Engineer: The target is a Fido domain-containing protein from Bacillales: MIVGLTANDIRLIHDIMLETYGGIPGIKDPGMLDYIAEKPFYGPFGLKGEAFPGLFLKAAIYMESIATLHCFNDAHKRTSIGCAEMFLNFNGYELDMHEGELFDLAIEIATKEKDIHQIAEWIEQHAVQIKDDK

The starting nanobody, numbered sequentially along its chain, is: EVQLVESGGGLVQPGGSLRLSCAASGRTVSDLEIGWFRQAPGQEREFVALIYAFSTSTDYSDSAKGRFTISRDNAKNTVYLQMNSLKPEDTGVYFCAAVDPRDPYKSYWGQGTQVTVSS

Predicted starting complex, target first:
């Protein structure tokens, strides 16, 4: 079962990005935040179960939704990346990331150079399973 | 308030094509999640295609992939569904629907347009 982000998870990551990098605080609409959290599982219109099949497409929807609503300053790119990373971590993956690569992806999303399927492909290519030897 | 008016339905032979239009008023189509749904008699309404607000991203049902294309014309404030390689199972009433991401618990629906695919 794929574990999604809650609105509180997204809020927490946004708060961390503001604390770490600065930026204008605030969430304009709590309903929008709930919508973003639910979208990878239900989609708009309450599309249940099959809207965005698979882990990496769901991660792509989190990234795109957070980055494209334009209700954040520069912290919205960092927030979109952080949410995708947390979502993947909840589901046993981490991004094998170089900071420049993540920033380039965030720019491509913000400039609409990639659609959600292209974003998902990029994420899948850079995701590695978390190995726990404890 | 958003009003949606579908057009372009009709009778077509299997293998044929139709383009459905969804003309919007009250809001700019680029600001809305807009989708196409269809309903055959005695069946539940099913998802066909979606174009996302503030985005060029689209999504399709399995039955629509490779045959149907959703697109947006901002100048005409209209969303299209290009349907190619039509099959009898595509028969139904096609509805255009919209959701504003800023008020996502309210959806807007058109009246529907009939598509009939028969030999």

Analyst: All structures and binding effects discussed here are predictions, not measurements.

Engineer: Is the variant with Gly35→Asp and Phe54→Trp a weaker or stronger partner for the target?

Analyst: Far weaker, the predictions suggest, so the starting design remains the parent sequence. Gly35 in CDR1 grazes target Phe45, and Phe54 in CDR2 rests against target Leu69. The variant has no reliably modelled placement on the target. A charge beside an aromatic ring or an oversized tryptophan could be responsible, but neither is isolated.

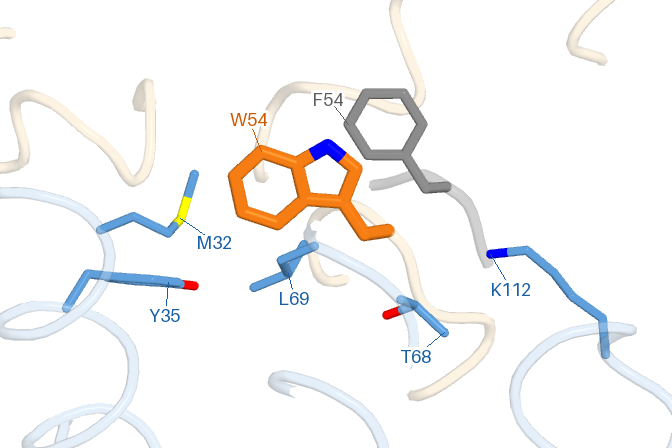
Phe54→Trp near target Tyr35, Thr68 and Leu69, with the old side chain gray, the new one orange and target residues blue. Only one of the repeated predictions is pictured each time, with dashes for its possible hydrogen bonds; the text follows the consensus of the predictions, so the two can differ.

Engineer: Is Ser30→Asp with Phe54→Lys deleterious to binding?

Analyst: No, it is predicted to be advantageous, and both substitutions enter the parent sequence. Ser30 in CDR1 has no consistent partner, whereas Asp30 forms a salt bridge with target Lys112. Position 54 trades packing against target Leu69 for Thr68, and binder Arg102 loses target Met32. Charge pairing may help, though the credit belongs to the pair.

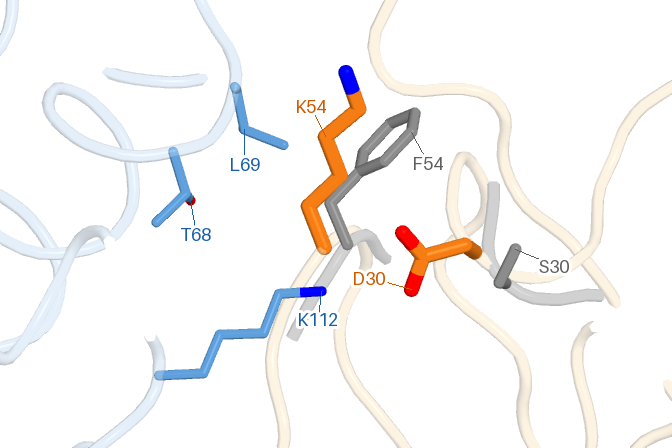
Ser30→Asp and Phe54→Lys with target Thr68, Leu69 and Lys112.

Engineer: Suppose someone swaps in Thr56→Ile. Is that an upgrade?

Analyst: Yes, a predicted upgrade, and it is carried forward. Thr56 in CDR2 only brushes target Lys112 and Asp115, while isoleucine packs against both and Lys114. Charged residues have hydrocarbon portions too, which the larger nonpolar side chain probably covers better. Binder Arg102 also regains target Met32, and binder Ser107 reaches target Phe45.

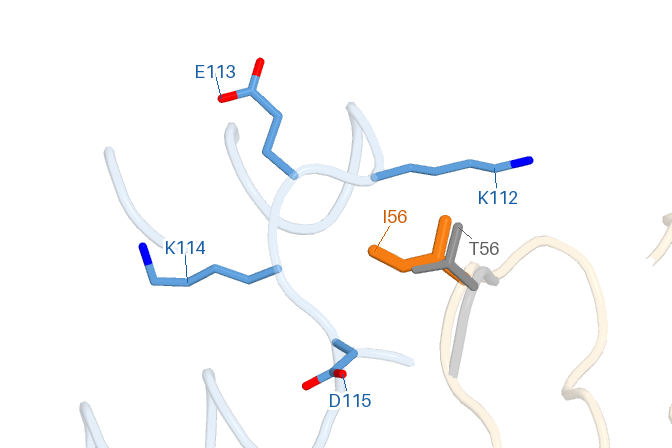
Thr56→Ile beside the target loop from Lys112 to Asp115.

Engineer: Up, down or flat: binding after Pro101→Leu and Tyr105→Ile?

Analyst: Sharply down in the predictions, so neither is kept. In CDR3, Pro101 touches target Met32, Tyr35 and Leu69, and leucine keeps only the last two. Isoleucine cannot reproduce the hydrogen bond from Tyr105 to target Glu38. Binder Arg102 also loses target Asp29 and Met32, and binder Lys54 loses target Thr68. The loop may sit differently, through either substitution or both.

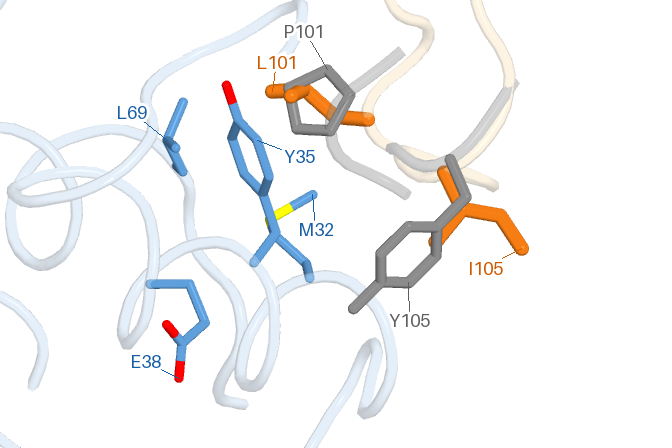
Pro101→Leu and Tyr105→Ile with target Met32, Tyr35, Glu38 and Leu69.

Engineer: Is the Tyr52→Phe version a better binder than the parent sequence?

Analyst: Yes, it is predicted to be better, and it becomes the parent sequence. Without its hydroxyl, this CDR2 ring keeps target Lys39, Phe52 and Ile116 but leaves Pro44. Binder Leu50 and Asp59 gain target Phe52, and binder Val99 gains target Pro44. A purely nonpolar ring seems to suit this patch, even though the binder's Asp30 salt bridge and its Lys54 and Ser107 packing disappear.

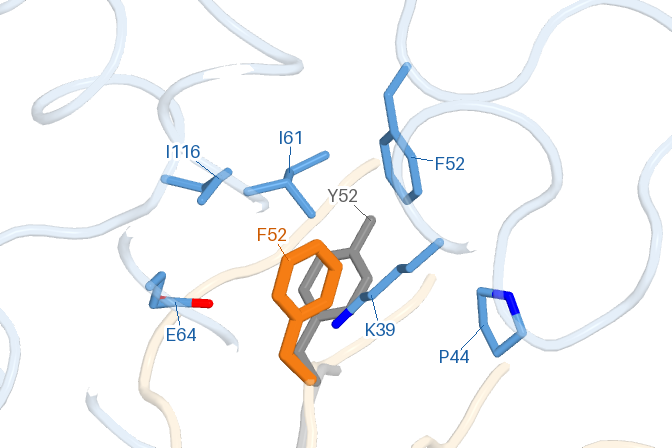
Tyr52→Phe among target Lys39, Pro44, Phe52 and Ile116.

Engineer: Does Phe52→Tyr with Lys54→Gly make a weaker or stronger partner?

Analyst: A much weaker one, as modelled, and the parent sequence stands. Tyrosine regains target Pro44 but loses Ile116, while position 54 only skims the target with either residue. The binder's Asp30 salt bridge returns, but its Leu50 and Asp59 leave target Phe52, and its Thr58 loses a backbone hydrogen bond to target His117. Restoring the hydroxyl probably costs something, and glycine may also loosen CDR2.

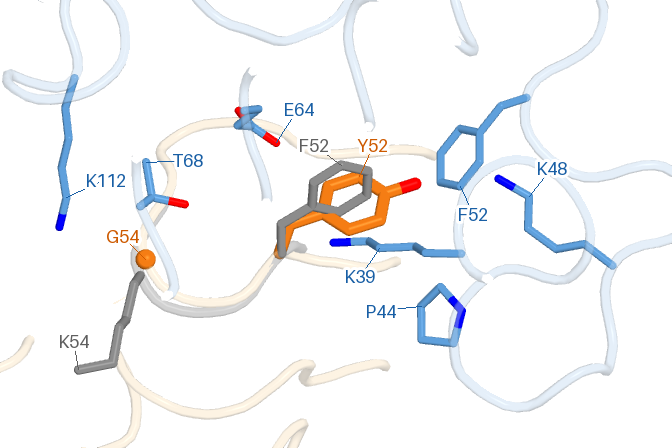
Phe52→Tyr and Lys54→Gly with target Lys39, Pro44, Phe52 and Thr68.

Engineer: Is Pro101→Val deleterious?

Analyst: No, it is predicted to be neutral, and proline stays. Valine makes only glancing contact with target Met32, Tyr35 and Leu69, where proline packs, and binder Arg102 stops packing against target Asp29 and Met32. Those contacts seem dispensable, which casts suspicion on Tyr105→Ile in the earlier pair, although leucine's bulk could also have mattered.

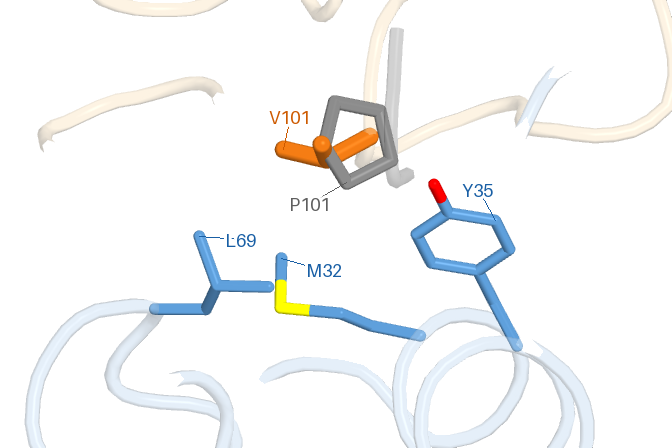
Pro101→Val beside target Met32, Tyr35 and Leu69.

Engineer: Would swapping in Ile34→Val and Asp59→Asn be an upgrade?

Analyst: More of a wash, by prediction, so neither is adopted. Either residue at position 34 in CDR1 just grazes target Phe45. Asn59 in CDR2 keeps aspartate's packing against target Phe52 and adds a hydrogen bond to the backbone of target Ala51. That bond may merely replace one with water.

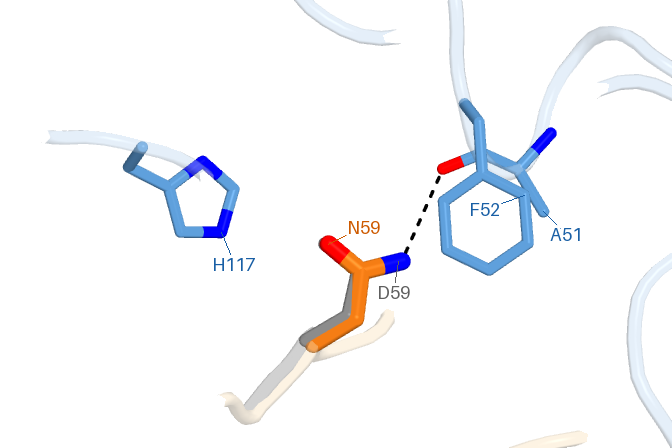
Asp59→Asn near target Ala51, Phe52 and His117.

Engineer: Is binding up, down or flat after Ser55→Asn?

Analyst: Predicted binding is far down, so serine stays. Both residues hydrogen-bond from CDR2 to Glu64 on a target helix, and asparagine also packs against it. However, neighbouring binder Ile56 loses target Lys114. The longer side chain may crowd the loop, suggesting that size matters here as well as hydrogen bonding.

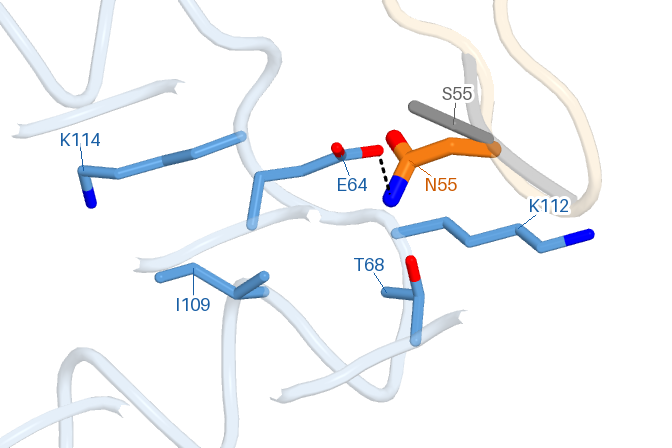
Ser55→Asn with target Glu64, Thr68 and Lys114.

Engineer: Does the Val99→Pro version bind better than the parent sequence?

Analyst: No, it is predicted to be much poorer and is dropped. Val99 in CDR3 lies against target Pro44 and Phe45, and proline exchanges the Pro44 contact for Tyr35. Binder Pro101 loses target Tyr35 and Leu69, and binder Arg102 no longer packs against target Asp29. Similar losses are tolerated with Pro101→Val, so the likelier problem is proline's restricted backbone and missing amide hydrogen.

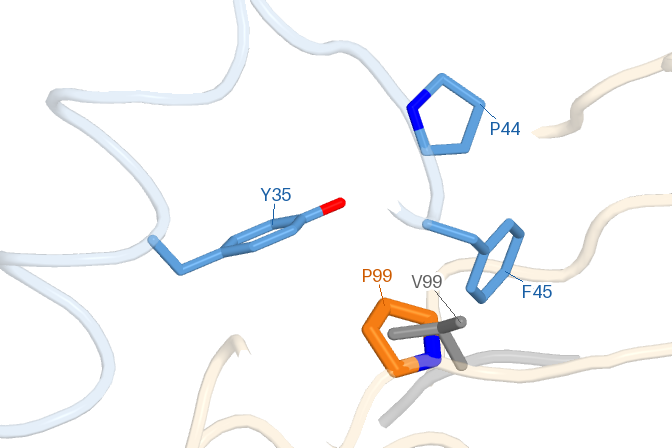
Val99→Pro beside target Tyr35, Pro44 and Phe45.

Engineer: Is the Thr58→Ile variant a weaker or stronger partner?

Analyst: Much weaker, as computed, so threonine remains. The backbone hydrogen bond from this CDR2 position to target His117 survives, and direct contacts don't explain the result. Elsewhere, binder Ser57 loses its hydrogen bond to target Glu64, and binder Leu50 leaves target Phe52. Threonine may help hold its neighbours in position.

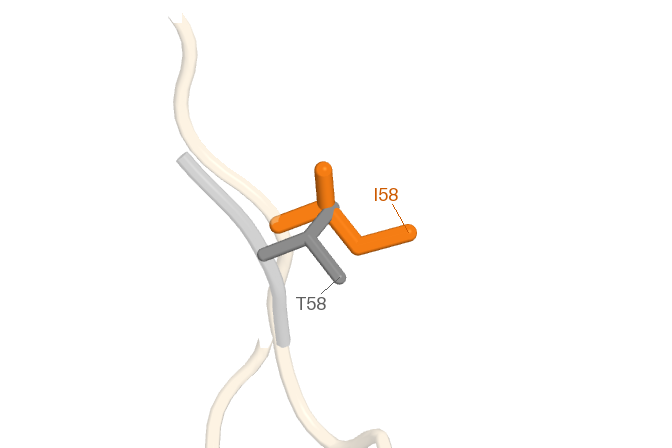
Thr58→Ile, with no target residue near enough to be drawn.

Engineer: Is Ile34→Val with Phe52→Asn deleterious?

Analyst: Yes, severely so in the predictions, and both are discarded. Position 34 loses its faint contact with target Phe45. Asn52 hydrogen-bonds to target Lys39 and Glu64 in place of the ring's packing against target Lys39, Phe52 and Ile116. Binder Leu50 loses target Pro44, and binder Asp59 loses target Phe52. Since Val34 is tolerated in another pair, the missing ring is the likelier cause, though it isn't isolated.

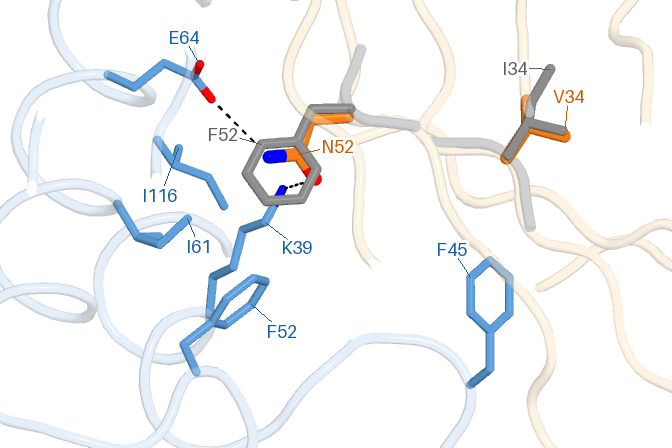
Ile34→Val and Phe52→Asn with target Lys39, Phe45, Phe52, Glu64 and Ile116.

Engineer: Suppose Phe52→Thr goes in alone. Is that an upgrade?

Analyst: No, a large predicted downgrade, and it is not kept. Threonine scarcely reaches target Lys39 and Glu64, and the ring's packing is gone. Binder Asp30 regains its salt bridge with target Lys112 and binder Ser55 packs against target Glu64, but these apparently cannot compensate for an underfilled nonpolar patch.

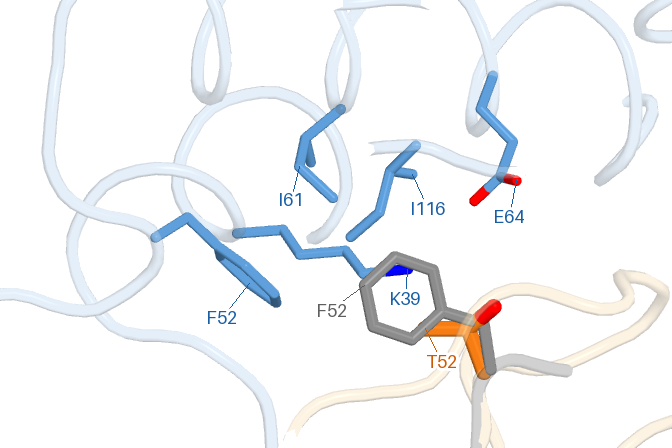
Phe52→Thr among target Lys39, Phe52, Glu64 and Ile116.

Engineer: Up, down or flat after Phe52→Leu?

Analyst: Flat, by prediction, so phenylalanine stays. Leucine keeps target Lys39 and Ile116 but misses target Phe52, and the binder's Asp30 salt bridge returns. This suggests that nonpolar bulk matters more here than aromaticity.

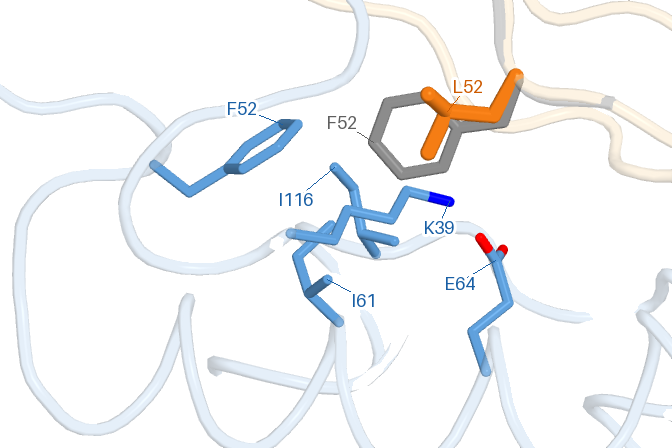
Phe52→Leu among target Lys39, Phe52 and Ile116.

Engineer: Is the Arg102→Lys version a better binder than the parent sequence?

Analyst: No, they are predicted to be on par, and arginine is retained. Both CDR3 side chains lie against target Asp29 and Met32, but only arginine forms a salt bridge with Asp29. That bridge appears to add little.

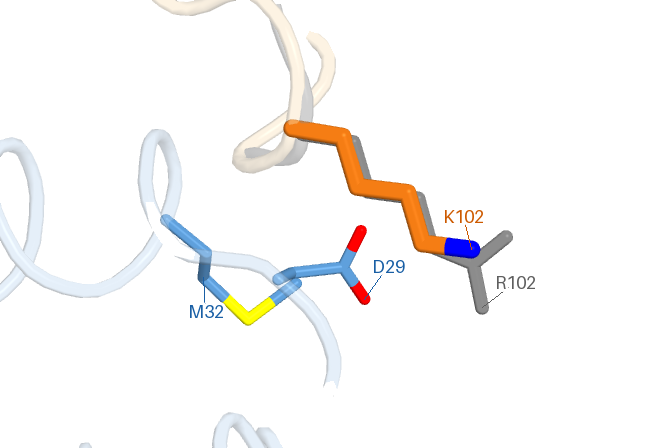
Arg102→Lys beside target Asp29 and Met32.

Engineer: Does Ile34→Phe give a weaker or stronger partner?

Analyst: Neither, the predictions suggest, and the parent sequence is unchanged. Despite its size, phenylalanine only brushes target Phe45, as isoleucine does, while binder Val99 loses target Pro44. Position 34 seems poorly placed to add packing.

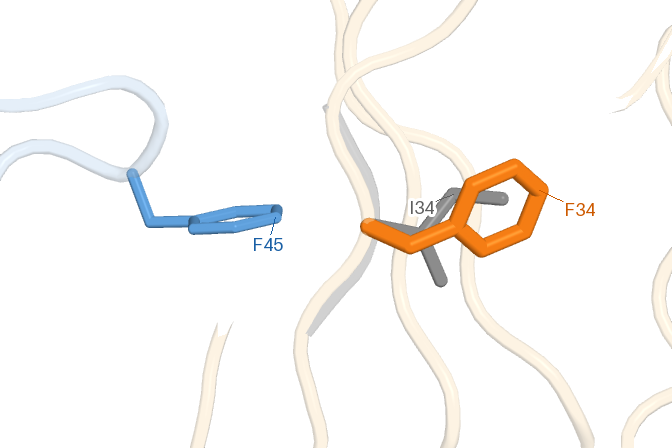
Ile34→Phe near target Phe45.

Engineer: Is Ile34→Arg with Leu50→Lys deleterious?

Analyst: Yes, it is predicted to be highly deleterious, and neither is kept. In the parent sequence, Ile34 grazes target Phe45, and Leu50 in CDR2 sits against target Pro44 and Phe52. The variant yields no dependable bound arrangement. Positive charges may be unwelcome by this nonpolar patch or may disturb the nanobody's fold, and the two substitutions cannot be separated.

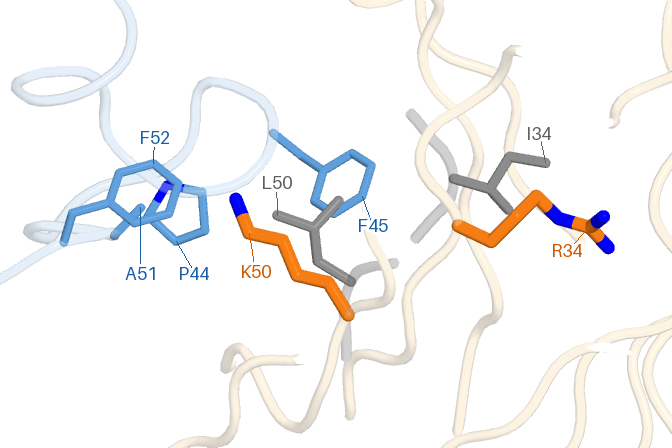
Ile34→Arg and Leu50→Lys with target Pro44, Phe45, Ala51 and Phe52.

Engineer: Which design is best overall?

Analyst: The one carrying Ser30→Asp, Tyr52→Phe, Phe54→Lys and Thr56→Ile, which has a confidently modelled interface and is predicted to bind far better than the start: EVQLVESGGGLVQPGGSLRLSCAASGRTVDDLEIGWFRQAPGQEREFVALIFAKSISTDYSDSAKGRFTISRDNAKNTVYLQMNSLKPEDTGVYFCAAVDPRDPYKSYWGQGTQVTVSS

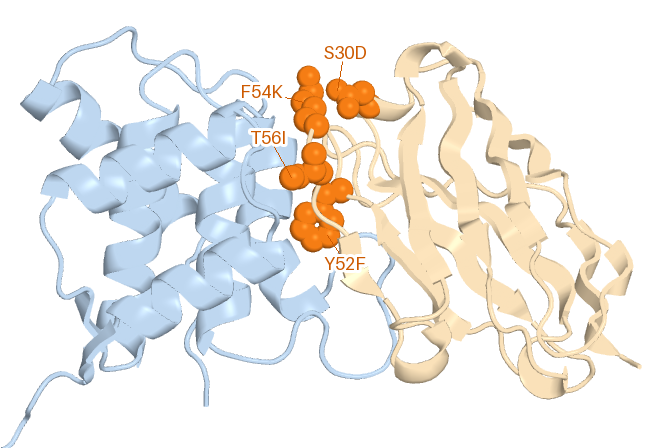
The final complex, with the target pale blue, the binder pale orange and side chains that differ from the start as orange spheres.

Engineer: What does this target want from a binder?

Analyst: The predictions favor a CDR2 that combines nonpolar packing with small polar residues. That means phenylalanine or leucine at 52 against target Lys39 and Ile116, isoleucine at 56 along target Lys112, Lys114 and Asp115, serines at 55 and 57 bonding to target Glu64, and threonine at 58.

In the modelled complex, binder Phe37, Phe47, Leu50, Ala97 and Val99 cover the target's nonpolar loop around Pro44, Phe45 and Leu47. Binder Glu33 engages target Tyr35 and Lys39, and binder Glu44 pairs with target Lys48. Of these binder positions, only 99 is varied alone, so the others' importance is inferred.

The predictions disfavor small polar residues at 52, asparagine at 55, isoleucine at 58 and proline at 99. Paired substitutions also warn against new charges beside the nonpolar loop and against losing binder Tyr105 or putting glycine at 54. Positions 34, 59, 101 and 102 tolerate some change, and an extra hydrogen bond or salt bridge does not by itself promise better predicted binding.